Client: This site on a DUF3168 domain-containing protein from Paraburkholderia mixes greasy and polar side chains across a set of strands, with several acidic residues among them. How does a 75-residue minibinder accommodate both kinds of chemistry?

The target: MSLKADIYAALVAILPNSHNVELPPDPTWPALVYTTHTDEESGWVMGGGYDLHTVTIAILGRDTDENTALRDQIVEAFEQMDDFLLVESEGDSNFEGAAAVYAYLIMIQLRTRRP

The starting binder: MEIKVKNEEEAKKVFKELAEKYRKEARELGKIYQSKLLQSKKSKKYFPVFLFVASDDSATLVFVHLKIVDEDENN

Backbone model:
């Protein structure tokens, strides 16, 4: 079972232009770029416990209303995952002036069980 | 990239140092610079995102994970 595959599949289903870690050359908009970070939540029992995964997603687009609509779809999709815990943080990242690409950022936490 | 810090004050200090570094890099490349500090209220984590945008044709992103390491040696 691959959590990374589940994350990628969920994002691509919302927007095919989704990328892990970095954008390709000559990117198009809107785009999603995400990264994952895993913390072990080990107990005192060897081979037991949980892994906590933080998925940080940047929604990049020219239209902040479109970015917000994508945010809603992303949160809804992650909320349907068995491993979903919560949306830890999120925020609109507007540039001053006439920015060409605006960012909306979402930090989601998932938890997986280790046998 | 993960950077462990001891408290919120150190996290904000590290964020400001990284933001200054990336703002200087963006300026040298002629790119518009943005940064955002996402703060987790429950997991004691901070997630600065640094974004350089030169126009409609590029974006460079740097994700950093700042984790407050509690002195929780009782667990």
């Amino acid at each position: 079972m691959s959590l990374k595959a589940d994350i990628y599949a969920a994002l691509v289903a919302i927007l095919p232009n989704s990328h892990n870690v970095e954008l390709p050359p000559d990117p198009t908009w809107p785009a999603l770029v995400y990264t994952t970070h895993t913390d072990e939540e080990s107990g005192w029992v060897m081979g037991g416990g949980y892994d906590l995964h933080t998925v940080t997603i940047a929604i990049l687009g020219r239209d902040t209303d479109e970015n917000t609509a994508l945010r809603d779809q992303i949160v809804e999709a992650f909320e349907q995952m068995d491993d979903f815990l919560l949306v830890e943080s999120e925020g609109d990242s507007n540039f001053e002036g006439a920015a060409a690409v605006y960012a909306y950022l979402i930090m989601i936490q998932l938890r997986t069980r280790r046998p | 990239m993960e950077i462990k810090v001891k408290n919120e004050e150190e996290a904000k200090k590290v964020f400001k140092e990284l933001a200054e570094k990336y703002r200087k890099e963006a300026r040298e490349l002629g790119k518009i610079y943005q940064s955002k500090l996402l703060q987790s209220k429950k997991s004691k984590k901070y997630f600065p995102v640094f974004l350089f945008v030169a126009s409609d044709d590029s974006a460079t992103l740097v994700f950093v994970h700042l984790k407050i390491v509690d002195e929780d040696e009782n667990n």

Consultant: We can compare binder substitutions, judging each variant against the parent, meaning the best design so far. All structures and binding effects here are computed, and none is measured.

Client: Is binding impaired by P48→Q?

Consultant: Yes, it is predicted to be. P48, in the binder's third strand, has no steady contact with the target, and with glutamine the complex cannot be modelled reliably. The contacts don't explain the loss.

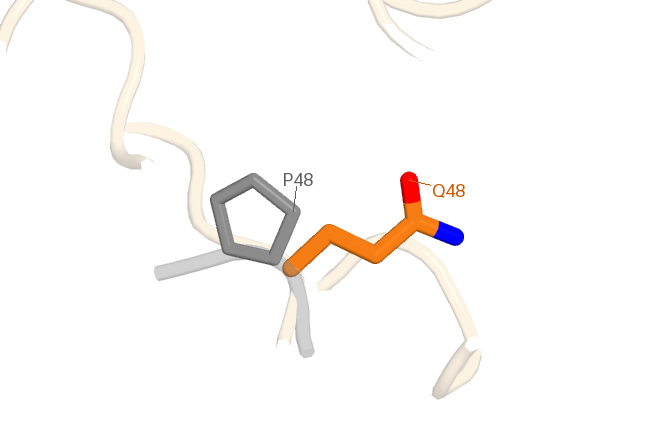
P48→Q, with the old side chain gray and the new one orange; target residues, blue in other close-ups, are too distant to be drawn. The close-ups each come from a single predicted structure, whose polar contacts are dashed; the text follows the consensus of the predictions, so the two can differ.

Client: Does S40→E render the binder less effective?

Consultant: Yes, less effective in the prediction. This loop serine hydrogen-bonds to target E88, whereas the variant has no well-defined binding position. Glutamate plausibly gives up that bond and puts one negative charge beside another.

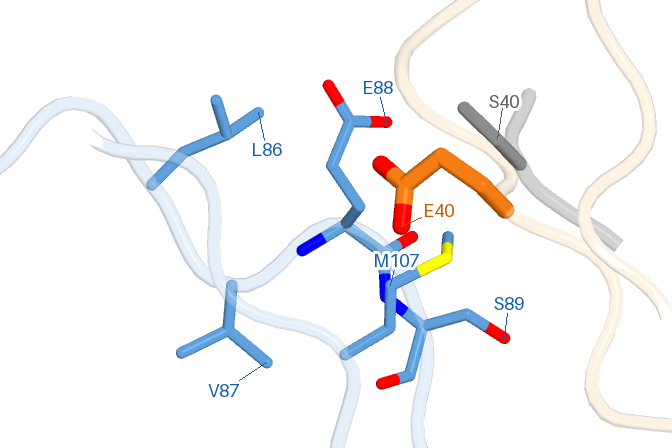
S40→E laid onto the parent's pose, with target L86, V87, E88, S89 and M107.

Client: If you tried H65→P, what would you anticipate?

Consultant: A decline in predicted binding. H65, in the binder's fourth strand, rests against target H37, and with proline the binder's placement becomes uncertain. Proline lacks a backbone NH, so it may disrupt the strand as well as remove the imidazole.

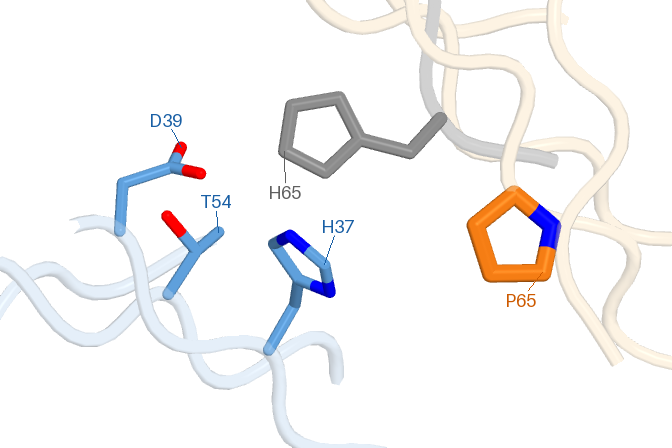
H65→P, with target H37, D39 and T54.

Client: Which direction does binding move with S40→Q?

Consultant: Sharply downward, as modelled. Serine's hydrogen bond to target E88 gives way to an unresolved complex. Since neutral glutamine also fares badly, charge repulsion cannot be the whole explanation at this position. A short side chain may simply fit better.

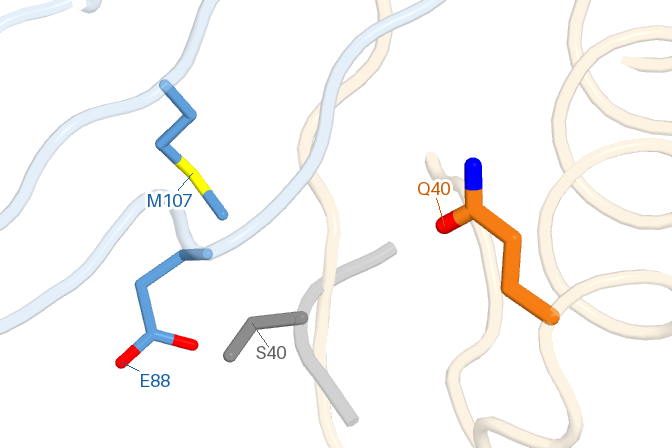
S40→Q laid onto the parent's pose, with target E88 and M107.

Client: Is D57→G expected to increase affinity?

Consultant: No, a decrease is expected. This loop aspartate only grazes target P27, yet the glycine variant finds no convincing fit. Added flexibility might be responsible, but so faint a contact tells us little.

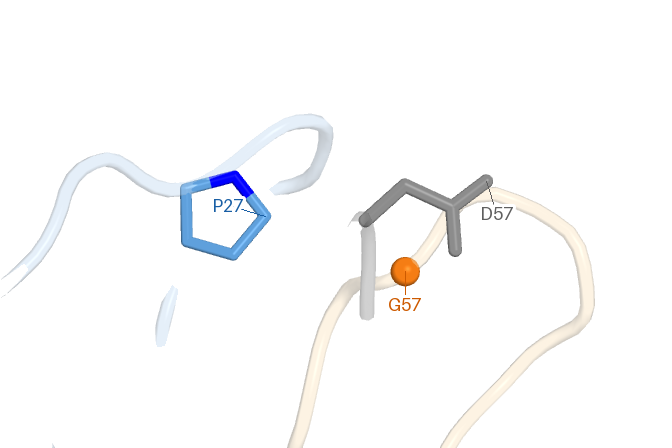
D57→G, with target P27.

Client: Does binding suffer with K41→S?

Consultant: Yes, the prediction is weaker binding. The loop lysine just brushes target E88, and no dependable arrangement emerges with serine. A positive charge near that acid may help even without a salt bridge.

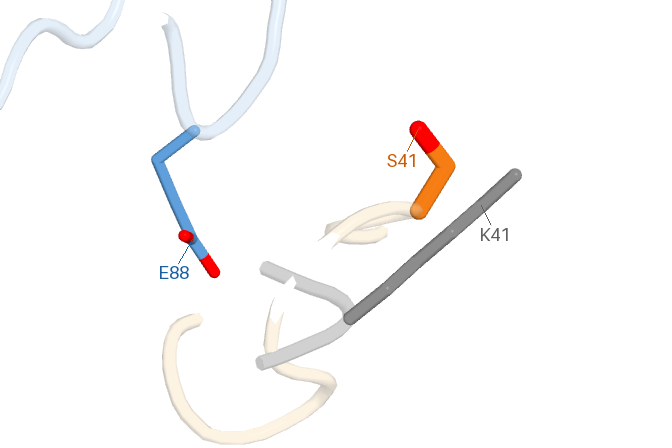
K41→S, with target E88.

Client: Does A59→M make the binder less effective?

Consultant: Yes, by the computation. A59, in the binder's fourth strand, sits against target W29, while the methionine variant cannot be placed with confidence. A methyl group may be all that fits beside that ring.

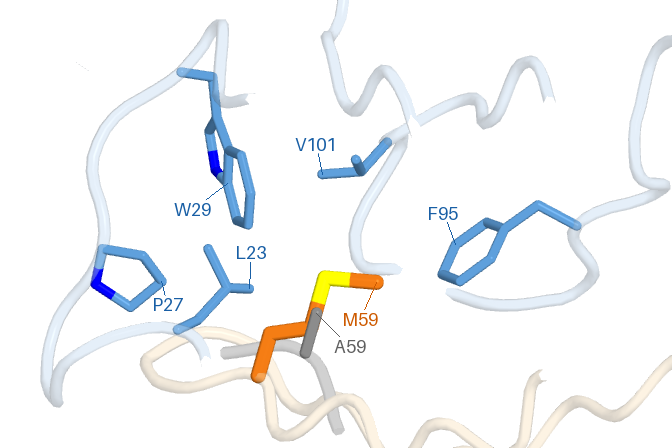
A59→M, with target L23, P27, W29, F95 and V101.

Client: What would you anticipate from A59→L?

Consultant: A predicted decline. In place of alanine's contact with target W29, there is again no clear binding geometry. Both a flexible and a branched hydrophobic replacement lose, which suggests that size is the limit.

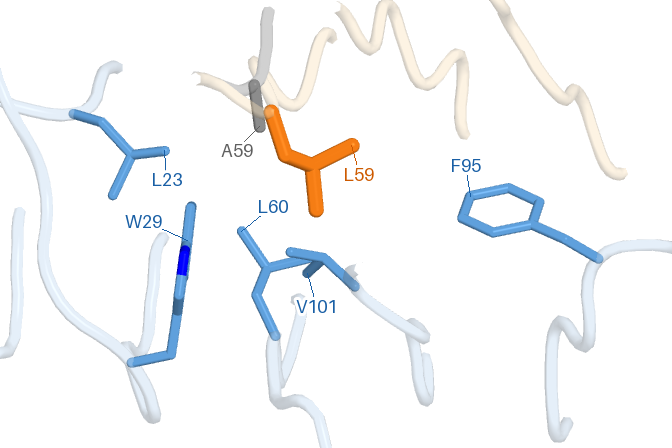
A59→L laid onto the parent's pose, with target L23, W29, L60, F95 and V101.

Client: Which way does binding go with F47→K?

Consultant: Downward, in the prediction. This third-strand phenylalanine lies against target T54 and M107, and lysine leaves the docking uncertain. A charged group is probably a poor replacement for a ring covering methionine and threonine.

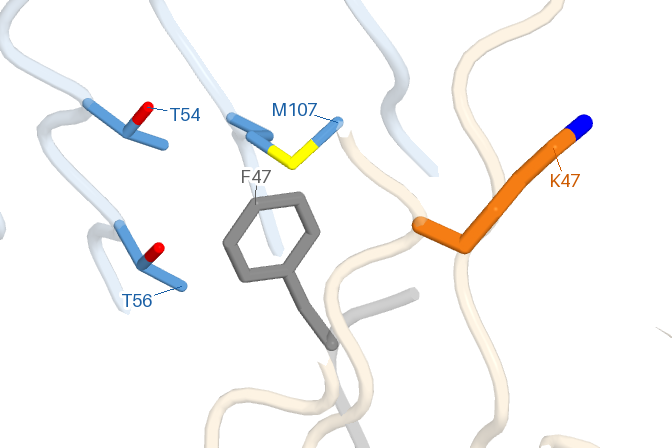
F47→K laid onto the parent's pose, with target T54, T56 and M107.

Client: Should we expect higher affinity from Q34→L?

Consultant: No, expect it to fall. Q34, in the binder's second strand, hydrogen-bonds to target S93 and leans on S93 and F95. The variant has no trustworthy pose, but leucine's side chain cannot make that bond, which is a likely cost.

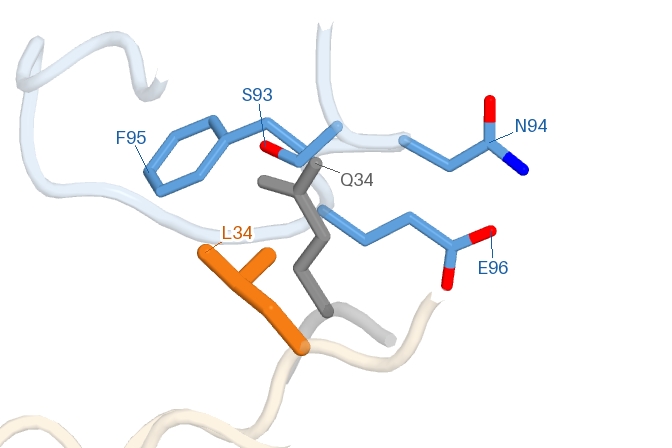
Q34→L, with target S93, N94, F95 and E96.

Client: Is binding impaired by V53→F?

Consultant: Not at all; it is predicted to be enhanced, and this variant becomes the parent. The third-strand valine touches target V101, whereas phenylalanine, curiously, has no steady target contact. Elsewhere, binder P48, F50 and F52 gain contacts with target M107, L105 and L60, respectively. Binder K45 loses its salt bridge to target D39, and binder F47 and V49 leave target T54 and L105.

Neighboring side chains in a strand point opposite ways, so this switch from odd to even positions suggests that the strand presents its other face. The benefit of the new ring seems indirect.

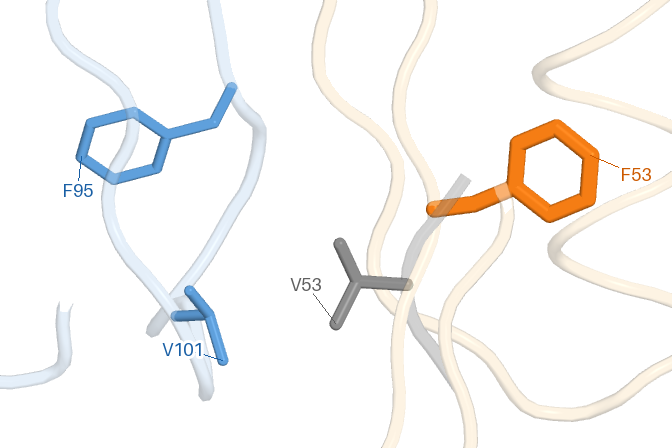
V53→F, with target F95 and V101.

Client: Does Q34→S render this parent less effective?

Consultant: Yes, less effective as modelled. Glutamine now hydrogen-bonds to both target S93 and the backbone of target V101, while touching F95. Serine keeps the S93 and F95 contacts but bonds to the backbone of target N94 instead of V101. Binder Y33 also gains a backbone bond with target E96. Glutamine's longer reach appears to be worth more than these gains.

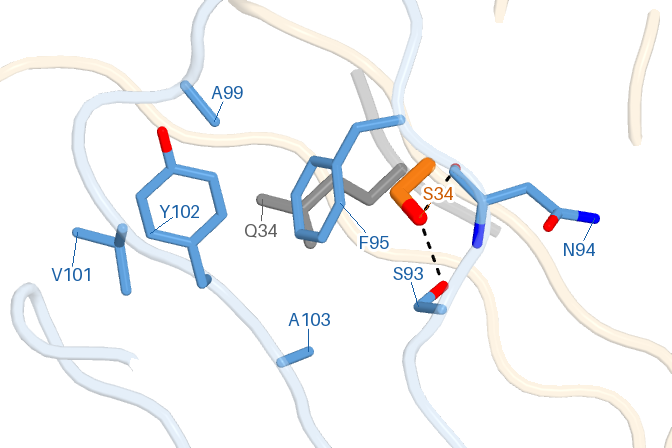
Q34→S, with target S93, N94, F95 and V101 among the residues drawn.

Client: If you tried S35→L, what outcome would you expect?

Consultant: A large decline in computed binding. Binder S35 pairs backbone to backbone with target N94, and the leucine variant has no settled position on the target. Leucine has the same backbone groups, so its bulk may be disturbing the local geometry.

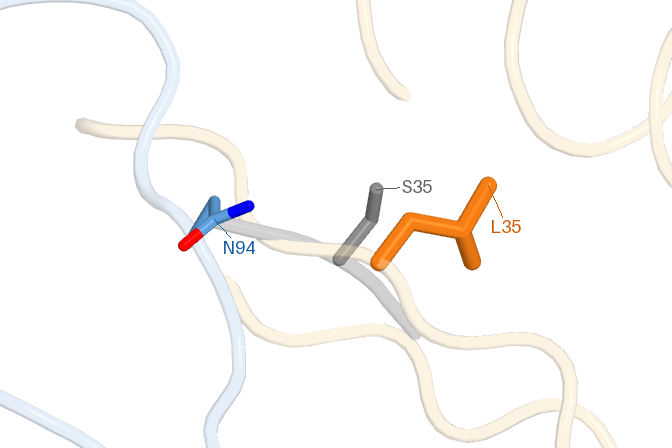
S35→L, with target N94.

Client: Where does binding move with L61→Q?

Consultant: Far downward, by prediction. This fourth-strand leucine nestles against target V33, and with glutamine no reliable complex emerges. Burying an amide against a nonpolar surface probably costs it hydrogen bonds to water without offering replacements.

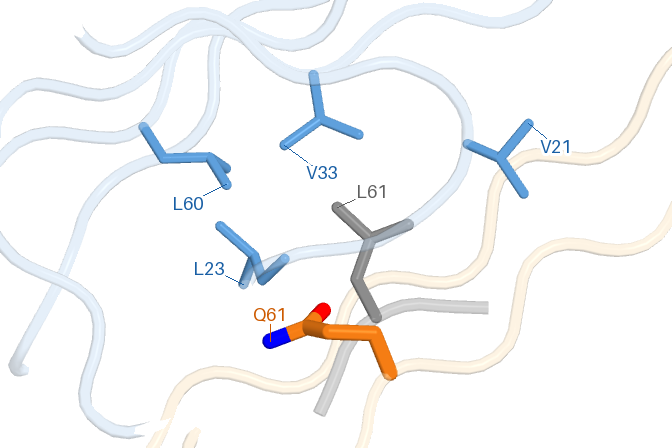
L61→Q laid onto the parent's pose, with target V21, L23, V33 and L60.

Client: Is Y33→F expected to raise affinity?

Consultant: Yes, an increase is expected, and the substitution is carried forward. This second-strand tyrosine only skims target N94, F95 and E96, and phenylalanine skims the first two. Elsewhere, the backbone of binder D56 gains a hydrogen bond to target R62, and binder L61 reaches target L23. Removing the hydroxyl may let the binder settle differently, though the local contacts don't show why.

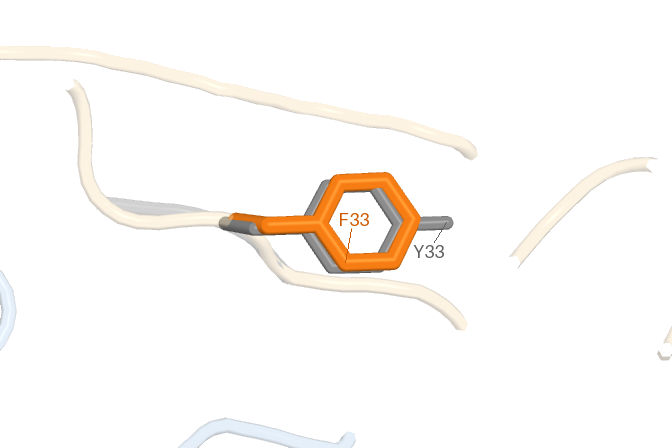
Y33→F, with no target residue near enough to be drawn.

Client: Is binding harmed by L61→V?

Consultant: No, predicted binding improves, making this the new parent. Leucine touches target L23 and V33, while valine keeps only L23. Binder L38 gains contact with target S89, and binder E2 meets target H37, although it also approaches the like-charged D39. Binder Y46 loses target H37 and T54, and binder F50 loses target L60.

Unlike glutamine, valine keeps this position nonpolar. It also suits strands, and its smaller size may let the surfaces sit together better.

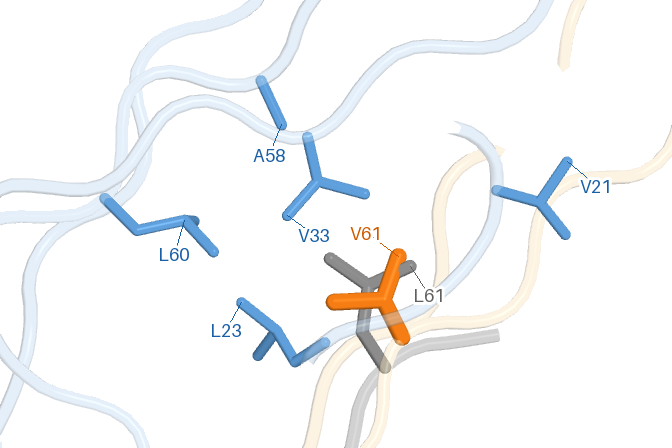
L61→V, with target V21, L23, V33, A58 and L60.

Client: Does Q39→I leave the binder less effective?

Consultant: Yes, that is the prediction. The backbone of this loop glutamine hydrogen-bonds to target S89, whereas isoleucine makes only glancing contact with target E88, S89 and M107. Binder K42 gains target L86, but binder E2 loses target H37, and binder H65 loses its hydrogen bond to target D39. Branching close to the backbone may push the loop into a less useful shape.

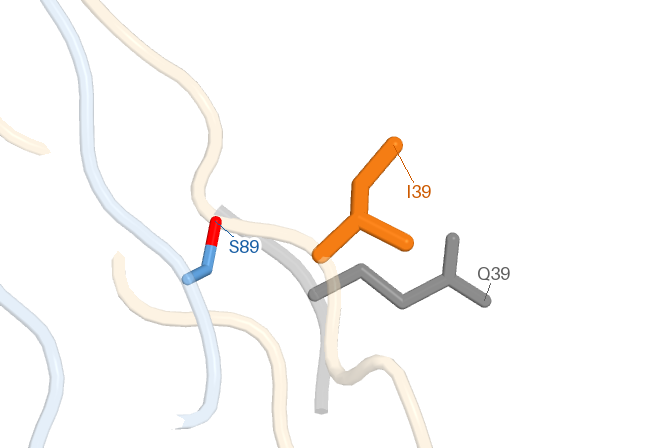
Q39→I, with target S89.

Client: What would you anticipate with Q34→V?

Consultant: A steep decline in modelled binding. Valine still touches target F95 but loses the hydrogen bonds to target S93 and the V101 backbone. Binder R23 gains contact with target E96, while binder K36 loses target G91. Taken with leucine and serine, this suggests that the position needs both polarity and length.

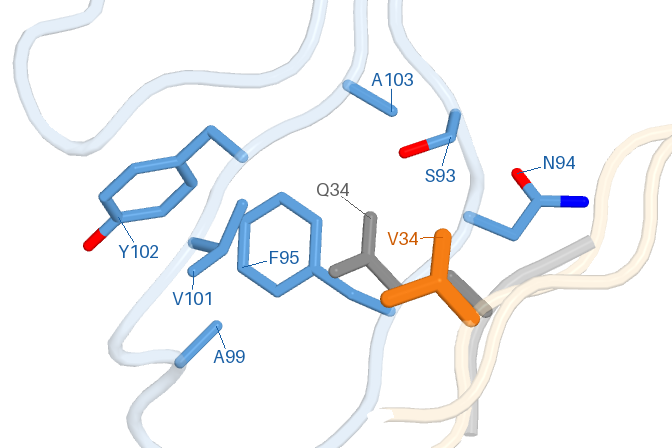
Q34→V, with target S93, N94, F95 and V101 among the residues drawn.

Client: Which direction does K67→R take binding?

Consultant: Downward, as computed. This fourth-strand lysine lies against target D39 and forms a salt bridge with it. Arginine scarcely reaches target H37 and D39, and binder E2 loses its contact with H37. The charge is the same, so the broader guanidinium group may be the wrong shape here.

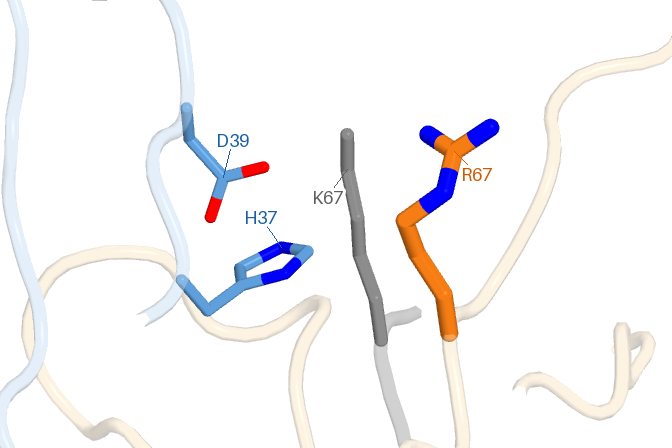
K67→R, with target H37 and D39.

Client: Which design ranks best overall?

Consultant: The one carrying Y33→F/V53→F/L61→V. Its predicted binding is far better than that of the start, and its interface is modelled with confidence.

Its sequence: MEIKVKNEEEAKKVFKELAEKYRKEARELGKIFQSKLLQSKKSKKYFPVFLFFASDDSATVVFVHLKIVDEDENN

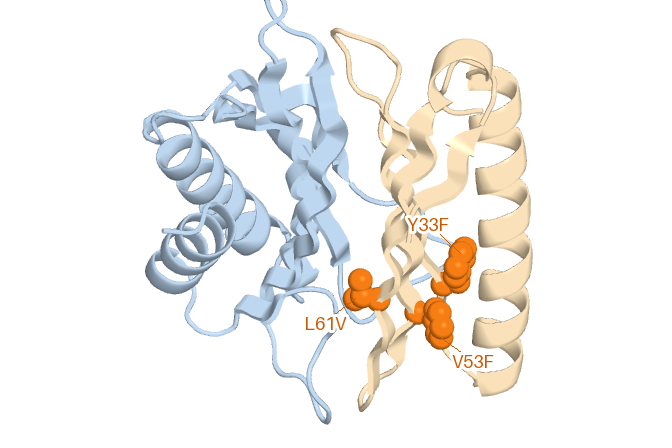
The final complex, with the target pale blue, the binder pale orange and side chains that differ from the start as orange spheres.

Client: So what does this target want from a binder?

Consultant: The predictions favor nonpolar packing supported by well-placed polar contacts. Binder L38, P48, F50 and F52 cover a patch including target L60, L105 and M107, while binder F63 lies over target V33 and T35. On the binder, alanine is preferred at 59, against target W29, and valine at 61, against target L23. Phenylalanines at binder 33 and 53 seem to help indirectly.

For polar contacts, they favor binder Q34 reaching target S93 and V101, and backbone bonds from binder S35 and Q39 to target N94 and S89. Binder S40 and K41 suit target E88, while binder H65 and K67 engage target D39.

In the binder, they disfavor bulk at 35, 40 and 59, a shorter or nonpolar side chain at 34, an amide at 48 or 61, isoleucine at 39, glycine at 57, proline at 65 and arginine at 67. Several of these preferences come only from the starting design, so they are less certain at the rearranged interface.